The target was FAD assembly factor SdhE, from an Oceanospirillaceae bacterium.

Target sequence: MGDGKVLSATELKRQIWHSRRGMLELDVLLEPFARNELANLAGHEQQVYIRLLAHQDPDIFAWLMGNAKCPDQDLASMVERIQHYAASGFST

Starting nanobody, the first reference: QVQLVESGGGLVQPGGSLRLSCVASGFTFNPDSIIISGWFRQAPGKEREGLSRILRTPNDVTSYSDSVKGRFTISRDNAKNTVYLQMNSLKPEDTAVYYCARQIAGYGRREWSEYWGQGTQVTVSS

Predicted starting complex, target first:
Amino acid sequence: MGDGKVLSATELKRQIWHSRRGMLELDVLLEPFARNELANLAGHEQQVYIRLLAHQDPDIFAWLMGNAKCPDQDLASMVERIQHYAASGFST
Amino acid sequence: QVQLVESGGGLVQPGGSLRLSCVASGFTFNPDSIIISGWFRQAPGKEREGLSRILRTPNDVTSYSDSVKGRFTISRDNAKNTVYLQMNSLKPEDTAVYYCARQIAGYGRREWSEYWGQGTQVTVSS
Repeated sequence: MGDGKVLSATELKRQIWHSRRGMLELDVLLEPFARNELANLAGHEQQVYIRLLAHQDPDIFAWLMGNAKCPDQDLASMVERIQHYAASGFST
Repeated sequence: QVQLVESGGGLVQPGGSLRLSCVASGFTFNPDSIIISGWFRQAPGKEREGLSRILRTPNDVTSYSDSVKGRFTISRDNAKNTVYLQMNSLKPEDTAVYYCARQIAGYGRREWSEYWGQGTQVTVSS
């Protein structure tokens, strides 16, 4: 796995699949972002998204809703990207 | 049944201002629900254009299209179940029917529920 390398098409499909958590509140925020924006990020930023998905659903949800502080600045920046994408109307 | 009703449209001169309101009824708020509200417009013969959206968080996350950024401001008042669009520096090209919309997920819903108002006319003319 190369840090900074962009994800292949196969790996993007895998991350889109991982973005469906089985919790509707997360799925409606994460899956559209992964489907429509993840490929557009730099490879390092794609790795931050993958690391975000490694956390537990209640923690991810609390961060995305602004109800808890992220553990580090890279995750906080990724959460902000997801929030802004949801607000932009590109999630349908 | 959830209903969205827009008000505040009308005739205004170029450079003027209007404030649109979108009141939701038949809706029970749950703090764990995802709620995204937005404003759209459609002029005759044109495709519907998204103008602004707001994701309900403690600090609100907002987005604006380039055509209205700096001139329009979205806001909300949870106590009145209302979303606003403050429109300043209006131009003739802002003439359109304006619609509010709300997308809701969670609290017993299996998918996004999407609701639209019937629209309010805004006309900017000398």

All structures and binding outcomes here were computed, not measured.

The first mutant was E111→Y + W112→Y, in CDR3. The binder's E111 (numbered sequentially along the chain) had only grazed target L24, while W112 rested on target V28. Introducing the pair gave a decline in predicted binding. The mutant could not be placed reliably on the target. Tyrosine may have covered V28 less well than the larger tryptophan, though either change could have been responsible.

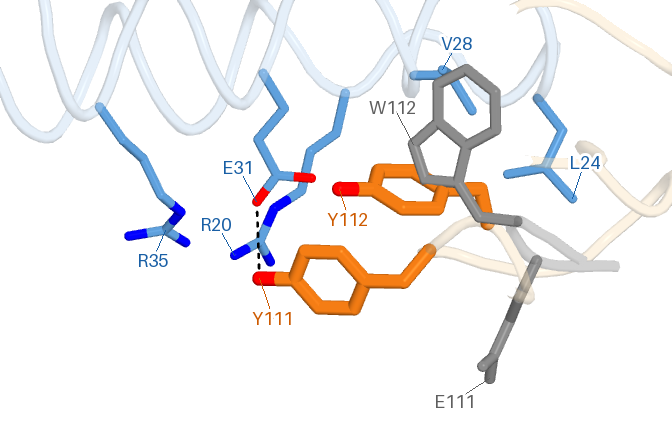
E111→Y + W112→Y near target L24 and V28, with old side chains in gray, new ones in orange and target residues in blue. Throughout, dashed lines are the polar contacts of just the one model drawn; the text follows the consensus of the predictions, so the two can differ.

S33→M + I34→L + T57→Y altered CDR1 and CDR2. I34 had nestled among target E25, V28, L29, F61 and M65, all in helices; T57 leaned on that same methionine and S33 brushed it. The short version of the prediction: likely worse binding. No trustworthy binding mode emerged. Enlarging two side chains beside target M65 may have crowded it.

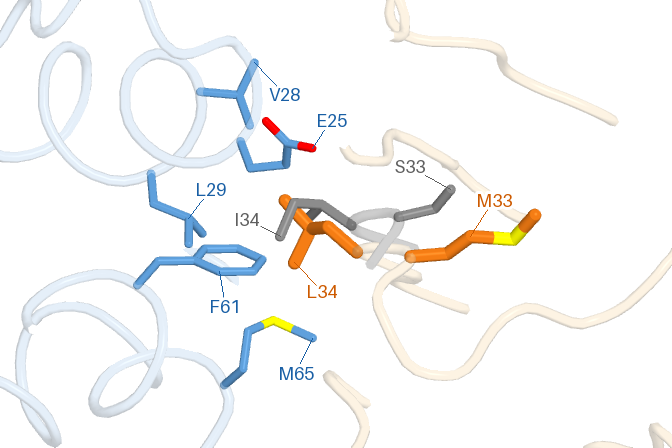
S33→M + I34→L with target E25, V28, L29, F61 and M65.

Next came P58→T + Q103→T + Y107→K. In CDR2, P58 had skimmed target M65, G66 and N67; in CDR3, Q103 had no lasting contact and Y107 just reached target E25. In this mutant, the binder's predicted hold on the target was about unchanged. T58 hydrogen-bonded to target N67 and the M65 backbone, including a main-chain pairing. T103 grazed target V28, K107 had no steady partner, and binder I36 came off target A86. The gains and losses may have cancelled.

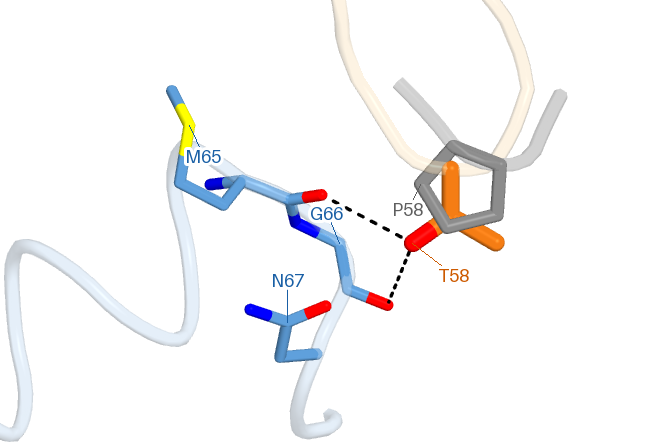
P58→T beside target M65, G66 and N67.

G106→L + R109→S replaced CDR3 residues that had both lightly touched target L24, with G106 also reaching target E25. The annotation on this pair read: predicted to be a worse binder. The modelled complex was too uncertain to explain why, and the starting design remained the reference.

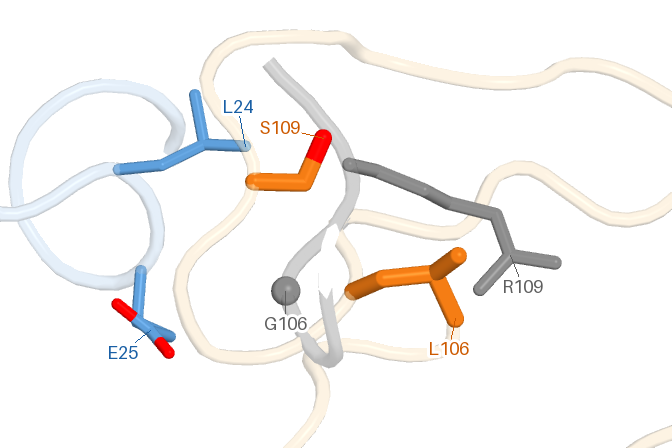
G106→L + R109→S near target L24 and E25.

D32→N + P58→A removed a negative charge from CDR1 and the proline from CDR2. D32 had sat in faint contact with target E25 and F61, and P58 with target M65, G66 and N67. Of the two designs, the better predicted binder was the mutant, which became the reference. N32 settled against target F61, while A58 lay against target G66 and made a main-chain hydrogen bond with the M65 backbone. Asparagine plausibly eased repulsion from the acidic E25, and alanine has the backbone NH that proline lacks. Neither change was tested alone.

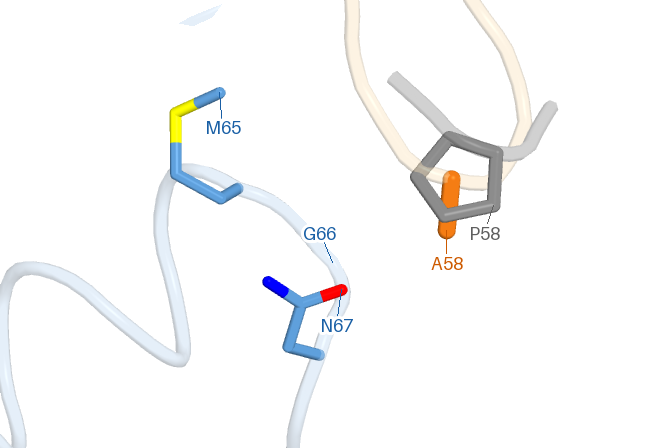
P58→A beside target M65, G66 and N67.

I34→L + A58→H followed. I34 had contacted target E25, V28, L29, F61 and M65, and A58 target G66 and the M65 backbone. The computed verdict: about neutral. L34 kept those partners except F61, H58 preserved the alanine's interactions, and binder A105 slipped off target V28. A similarly sized hydrophobe seemed acceptable at 34, and the main-chain bond at 58 evidently did not require alanine. Neither change was kept.

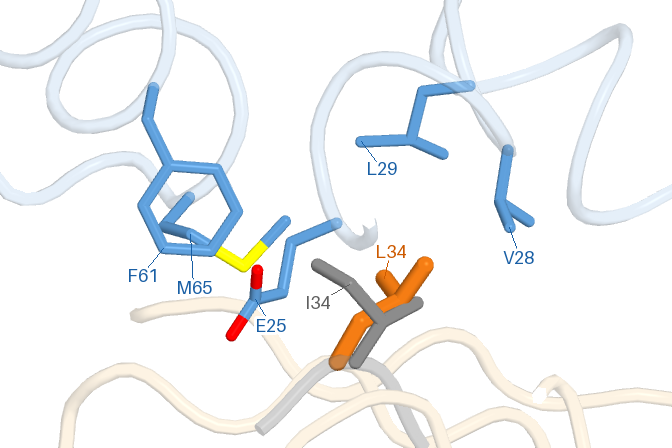
I34→L among target E25, V28, L29, F61 and M65.

N30→S + A105→V + Y107→S spanned CDR1 and CDR3. N30 had no stable contact, A105 lay on target L24 and V28, and Y107 at this stage made a backbone hydrogen bond to target E25. Introducing these changes improved predicted binding, and all three were carried forward. V105 kept the same partners, S107 only brushed E25, and S30 stayed off the interface. Valine's extra methyl groups may have covered the hydrophobic L24 and V28 more fully, although its share of the gain was not isolated.

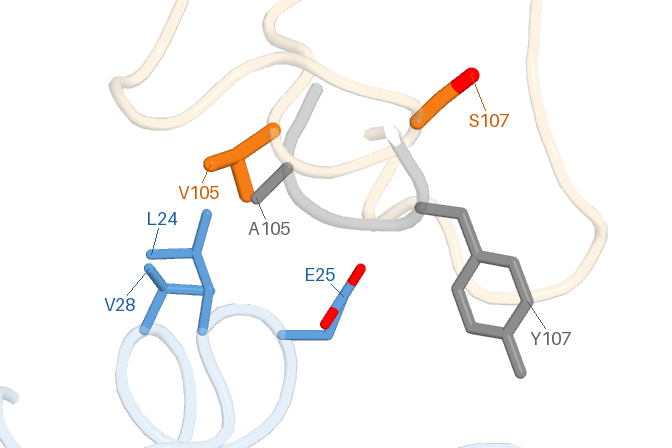
A105→V + Y107→S with target L24, E25 and V28.

S107→R + E114→D changed CDR3, where S107 had brushed target E25 and E114 had rested on target T92. In short: likely weaker binding, as modelled. R107 made a backbone hydrogen bond to E25, but D114 had no persistent contact. The shorter acid perhaps could not reach T92.

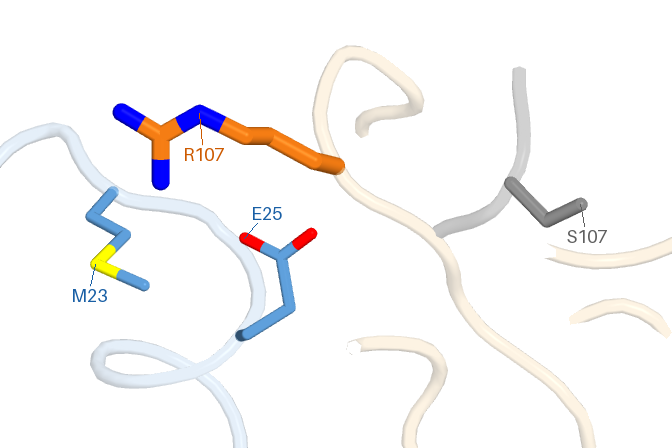
S107→R near target M23 and E25, with the old binder superposed on the new pose.

I34→H + I36→W + R56→I put two aromatic side chains into CDR1 and removed a CDR2 charge. I34 had occupied the patch formed by target E25, V28, L29, F61 and M65; in this reference I36 lay on target F90, and R56 grazed target M65. The mutant's predicted hold on the target was far weaker, and no dependable complex was obtained. A polar histidine in a mostly hydrophobic site and excess bulk at 36 were both plausible causes.

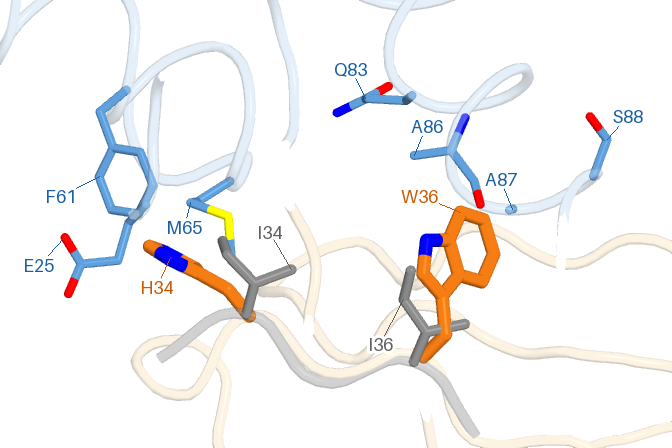
I34→H + I36→W, overlaid on the earlier design's pose, with target E25, F61, M65, Q83, A86 and A87.

Q103→R + S107→N returned to CDR3. Here Q103 had lain against target F90 and hydrogen-bonded to the backbone of target S91, while S107 skimmed target E25. The prediction marked this as probably a worse binder. R103 stayed on F90 without the hydrogen bond, and N107 had no steady partner. The missing bond may have mattered, despite new packing of binder N32, R53 and L55 on target E25, S88 and A87, respectively.

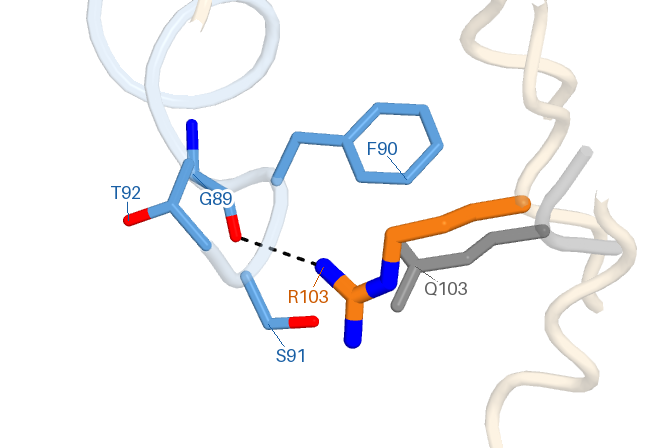
Q103→R beside target G89, F90, S91 and T92.

I34→T + G38→R lay within CDR1. I34 had bridged target E25, V28 and L29 to F61 and M65, whereas G38 had no regular contact. Between reference and mutant, the reference was predicted to bind better. T34 added a hydrogen bond to the E25 backbone but lost F61 and M65; binder N32 also left F61. R38 found no partner, while binder R53 gained packing on target S88 and hydrogen bonds to the S88 and G89 backbone. Threonine was probably too small and polar to span the patch.

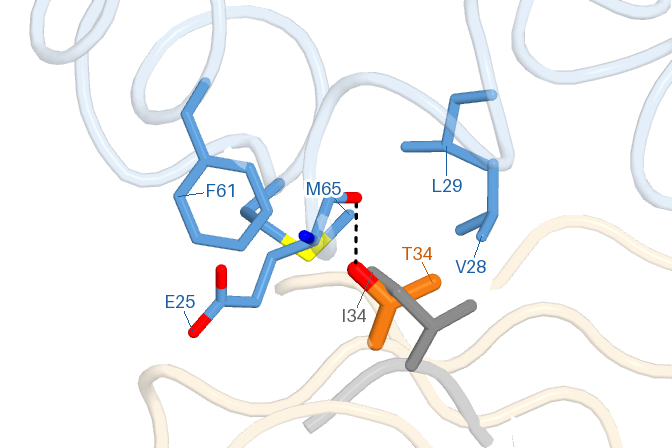
I34→T among target E25, V28, L29, F61 and M65.

I36→V + L55→I made two conservative swaps, where I36 had leaned on target F90 and L55, in CDR2, on target Q83. Predicted verdict: a large loss. V36 held no steady contact, and I55 only grazed target L29, Q83, A86 and A87. Shape appeared to matter here, beyond simply being hydrophobic.

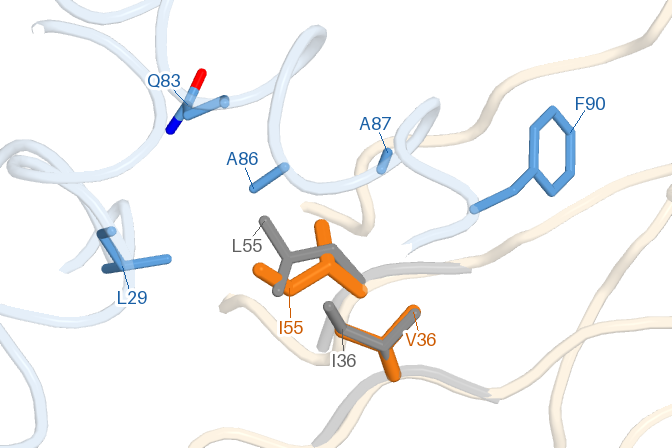
I36→V + L55→I with target L29, Q83, A86, A87 and F90.

I36→M + L55→V again replaced the binder's partners for target F90 and Q83. Making these changes brought a steep decline in predicted binding. M36 made only glancing contact with target L29 and A86, while V55 sat on target A86 and A87. Packing on F90 and Q83 was lost again, suggesting that at least one original side chain was hard to replace.

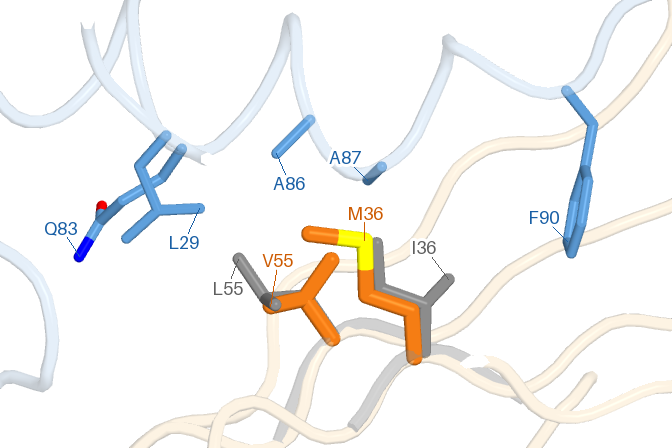
I36→M + L55→V with target L29, Q83, A86, A87 and F90.

In N32→Y + Q103→L + V105→L, the outgoing N32 had touched target F61, Q103 target F90 and the S91 backbone, and V105 target L24 and V28. The short version: far worse predicted binding. The replacements kept their packing partners, but L103 lacked the hydrogen bond to S91. Extra bulk at 32 and 105 may have contributed, but the contacts did not explain so large a drop.

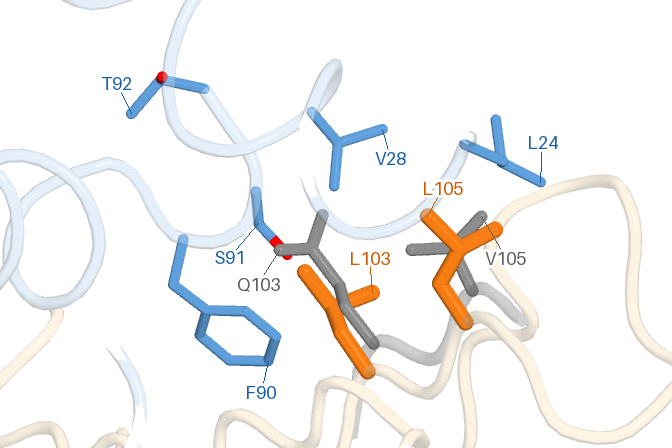
Q103→L + V105→L with target L24, V28, F90 and S91.

S33→Y + I36→Q + A58→V involved CDR1 and CDR2. S33 had skimmed target M65, I36 rested on target F90, and A58 met target G66 and paired with the M65 backbone. In this mutant, the modelled hold was far weaker, and its placement was too uncertain to read contacts. A polar residue at 36 or crowding around M65 could have been responsible.

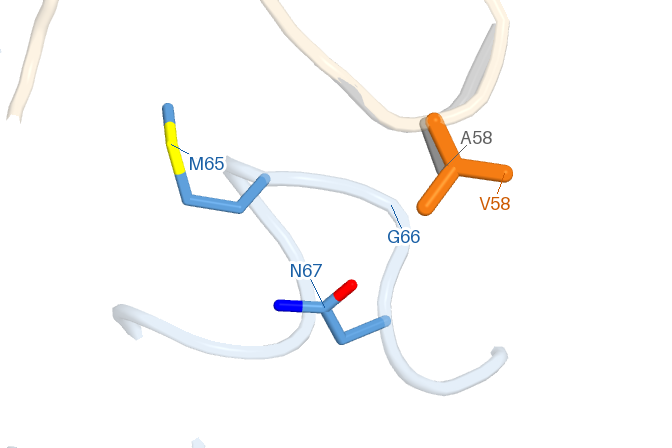
A58→V beside target M65, G66 and N67.

F29→L + R56→E shrank a CDR1 side chain and reversed a CDR2 charge. Binder F29 had no sustained contact, and R56 only brushed target M65. The prediction marked this mutant as probably a better binder, and it became the reference. Binder L29 remained off the interface and E56 still brushed M65, while binder N32 added packing on target E25. CDR1 may have shifted subtly, but the changed residues' own contacts offered no explanation.

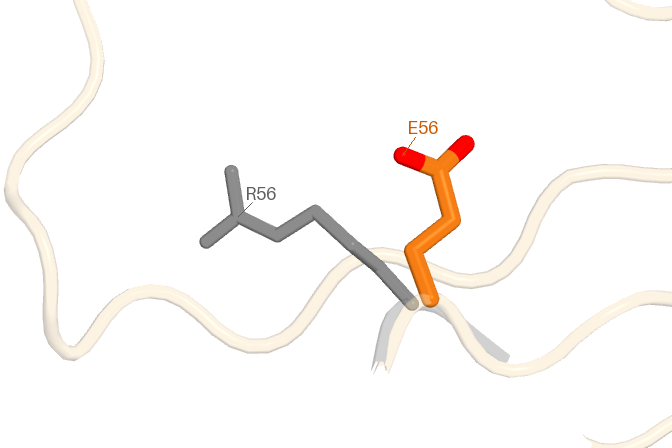
R56→E, with no target residue near enough to be drawn.

Q103→L + I104→V changed CDR3 neighbours, neither of which had steadily touched the target in this reference. Of the two designs, the reference was the better predicted binder. The replacements made no lasting contact either, but binder I34 lost its packing on target M65, so the effect was presumably indirect.

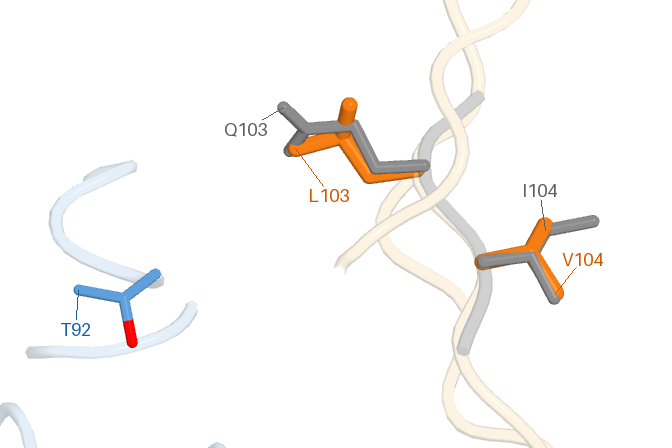
Q103→L + I104→V with target T92.

G106→W + S113→L added bulk to CDR3, where G106 had skimmed target L24 and E25 and S113 had no stable contact. Computed verdict: roughly neutral, so the reference stayed. W106 only grazed E25, and L113 found no partner. Binder N32 gained target M23, binder V105 traded L24 for E25, and binder G108 made a backbone hydrogen bond to E25. The rearrangement apparently brought no net benefit.

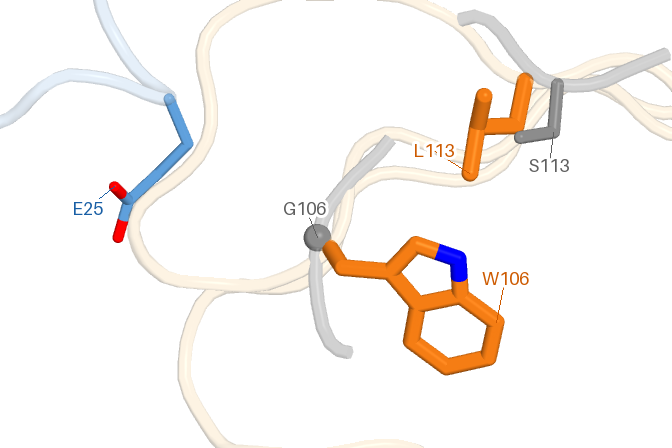
G106→W + S113→L with target E25.

S30→N + N32→D + V105→L restored two starting CDR1 residues and enlarged one in CDR3. S30 had no steady partner, N32 lay against target E25 and F61, and V105 against target L24 and V28. Introducing these changes lowered predicted binding. D32 kept F61 but lost E25, while contacts at 30 and 105 were unchanged. Renewed repulsion between the acids was a plausible cause, as was leucine's size.

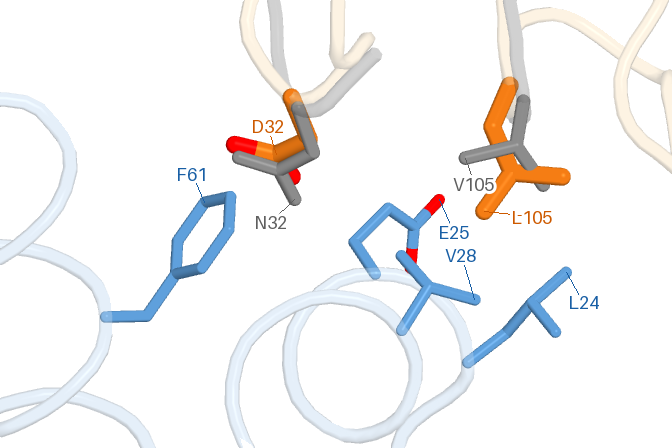
N32→D + V105→L with target L24, E25, V28 and F61.

The best design overall carried F29→L + N30→S + D32→N + R56→E + P58→A + A105→V + Y107→S. It was predicted to bind far better than the start, with a confidently modelled interface.

Final sequence: QVQLVESGGGLVQPGGSLRLSCVASGFTLSPNSIIISGWFRQAPGKEREGLSRILETANDVTSYSDSVKGRFTISRDNAKNTVYLQMNSLKPEDTAVYYCARQIVGSGRREWSEYWGQGTQVTVSS

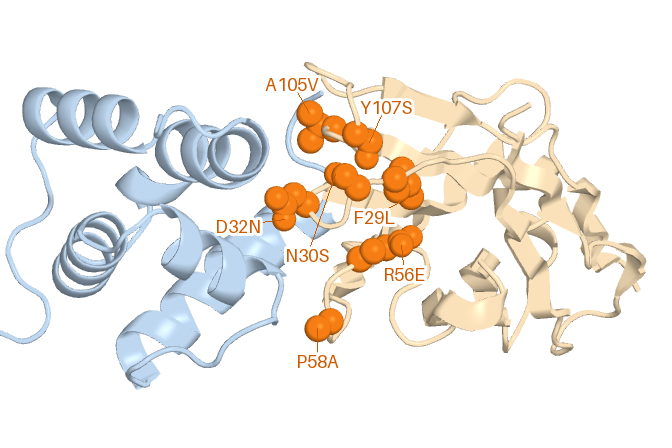
The final complex, with the target in pale blue, the binder in pale orange and side chains that differ from the start as orange spheres.

The predictions favored a hydrophobic side chain at binder position 34, spanning target E25, L29, F61 and M65; isoleucine served, and leucine was tolerated in one combination. Around it they favored neutral asparagine at 32 beside target E25 and F61, valine at 105 on target L24 and V28, and tryptophan at 112 on V28. In CDR2, T57 rested on target M65, and alanine, threonine or histidine at 58 allowed a main-chain bond to it. Binder R53, L55, V61 and framework S63 covered the target stretch from Q83 to G89.

Because changes always came in groups, these preferences remained inferences. The predictions argued against an acid at 32, polar residues at 34 and leucine at 105, and extra hydrogen bonds did not reliably make up for lost packing. Above all, they favored keeping binder I36 and L55, since every mutant that replaced either was predicted to bind far worse.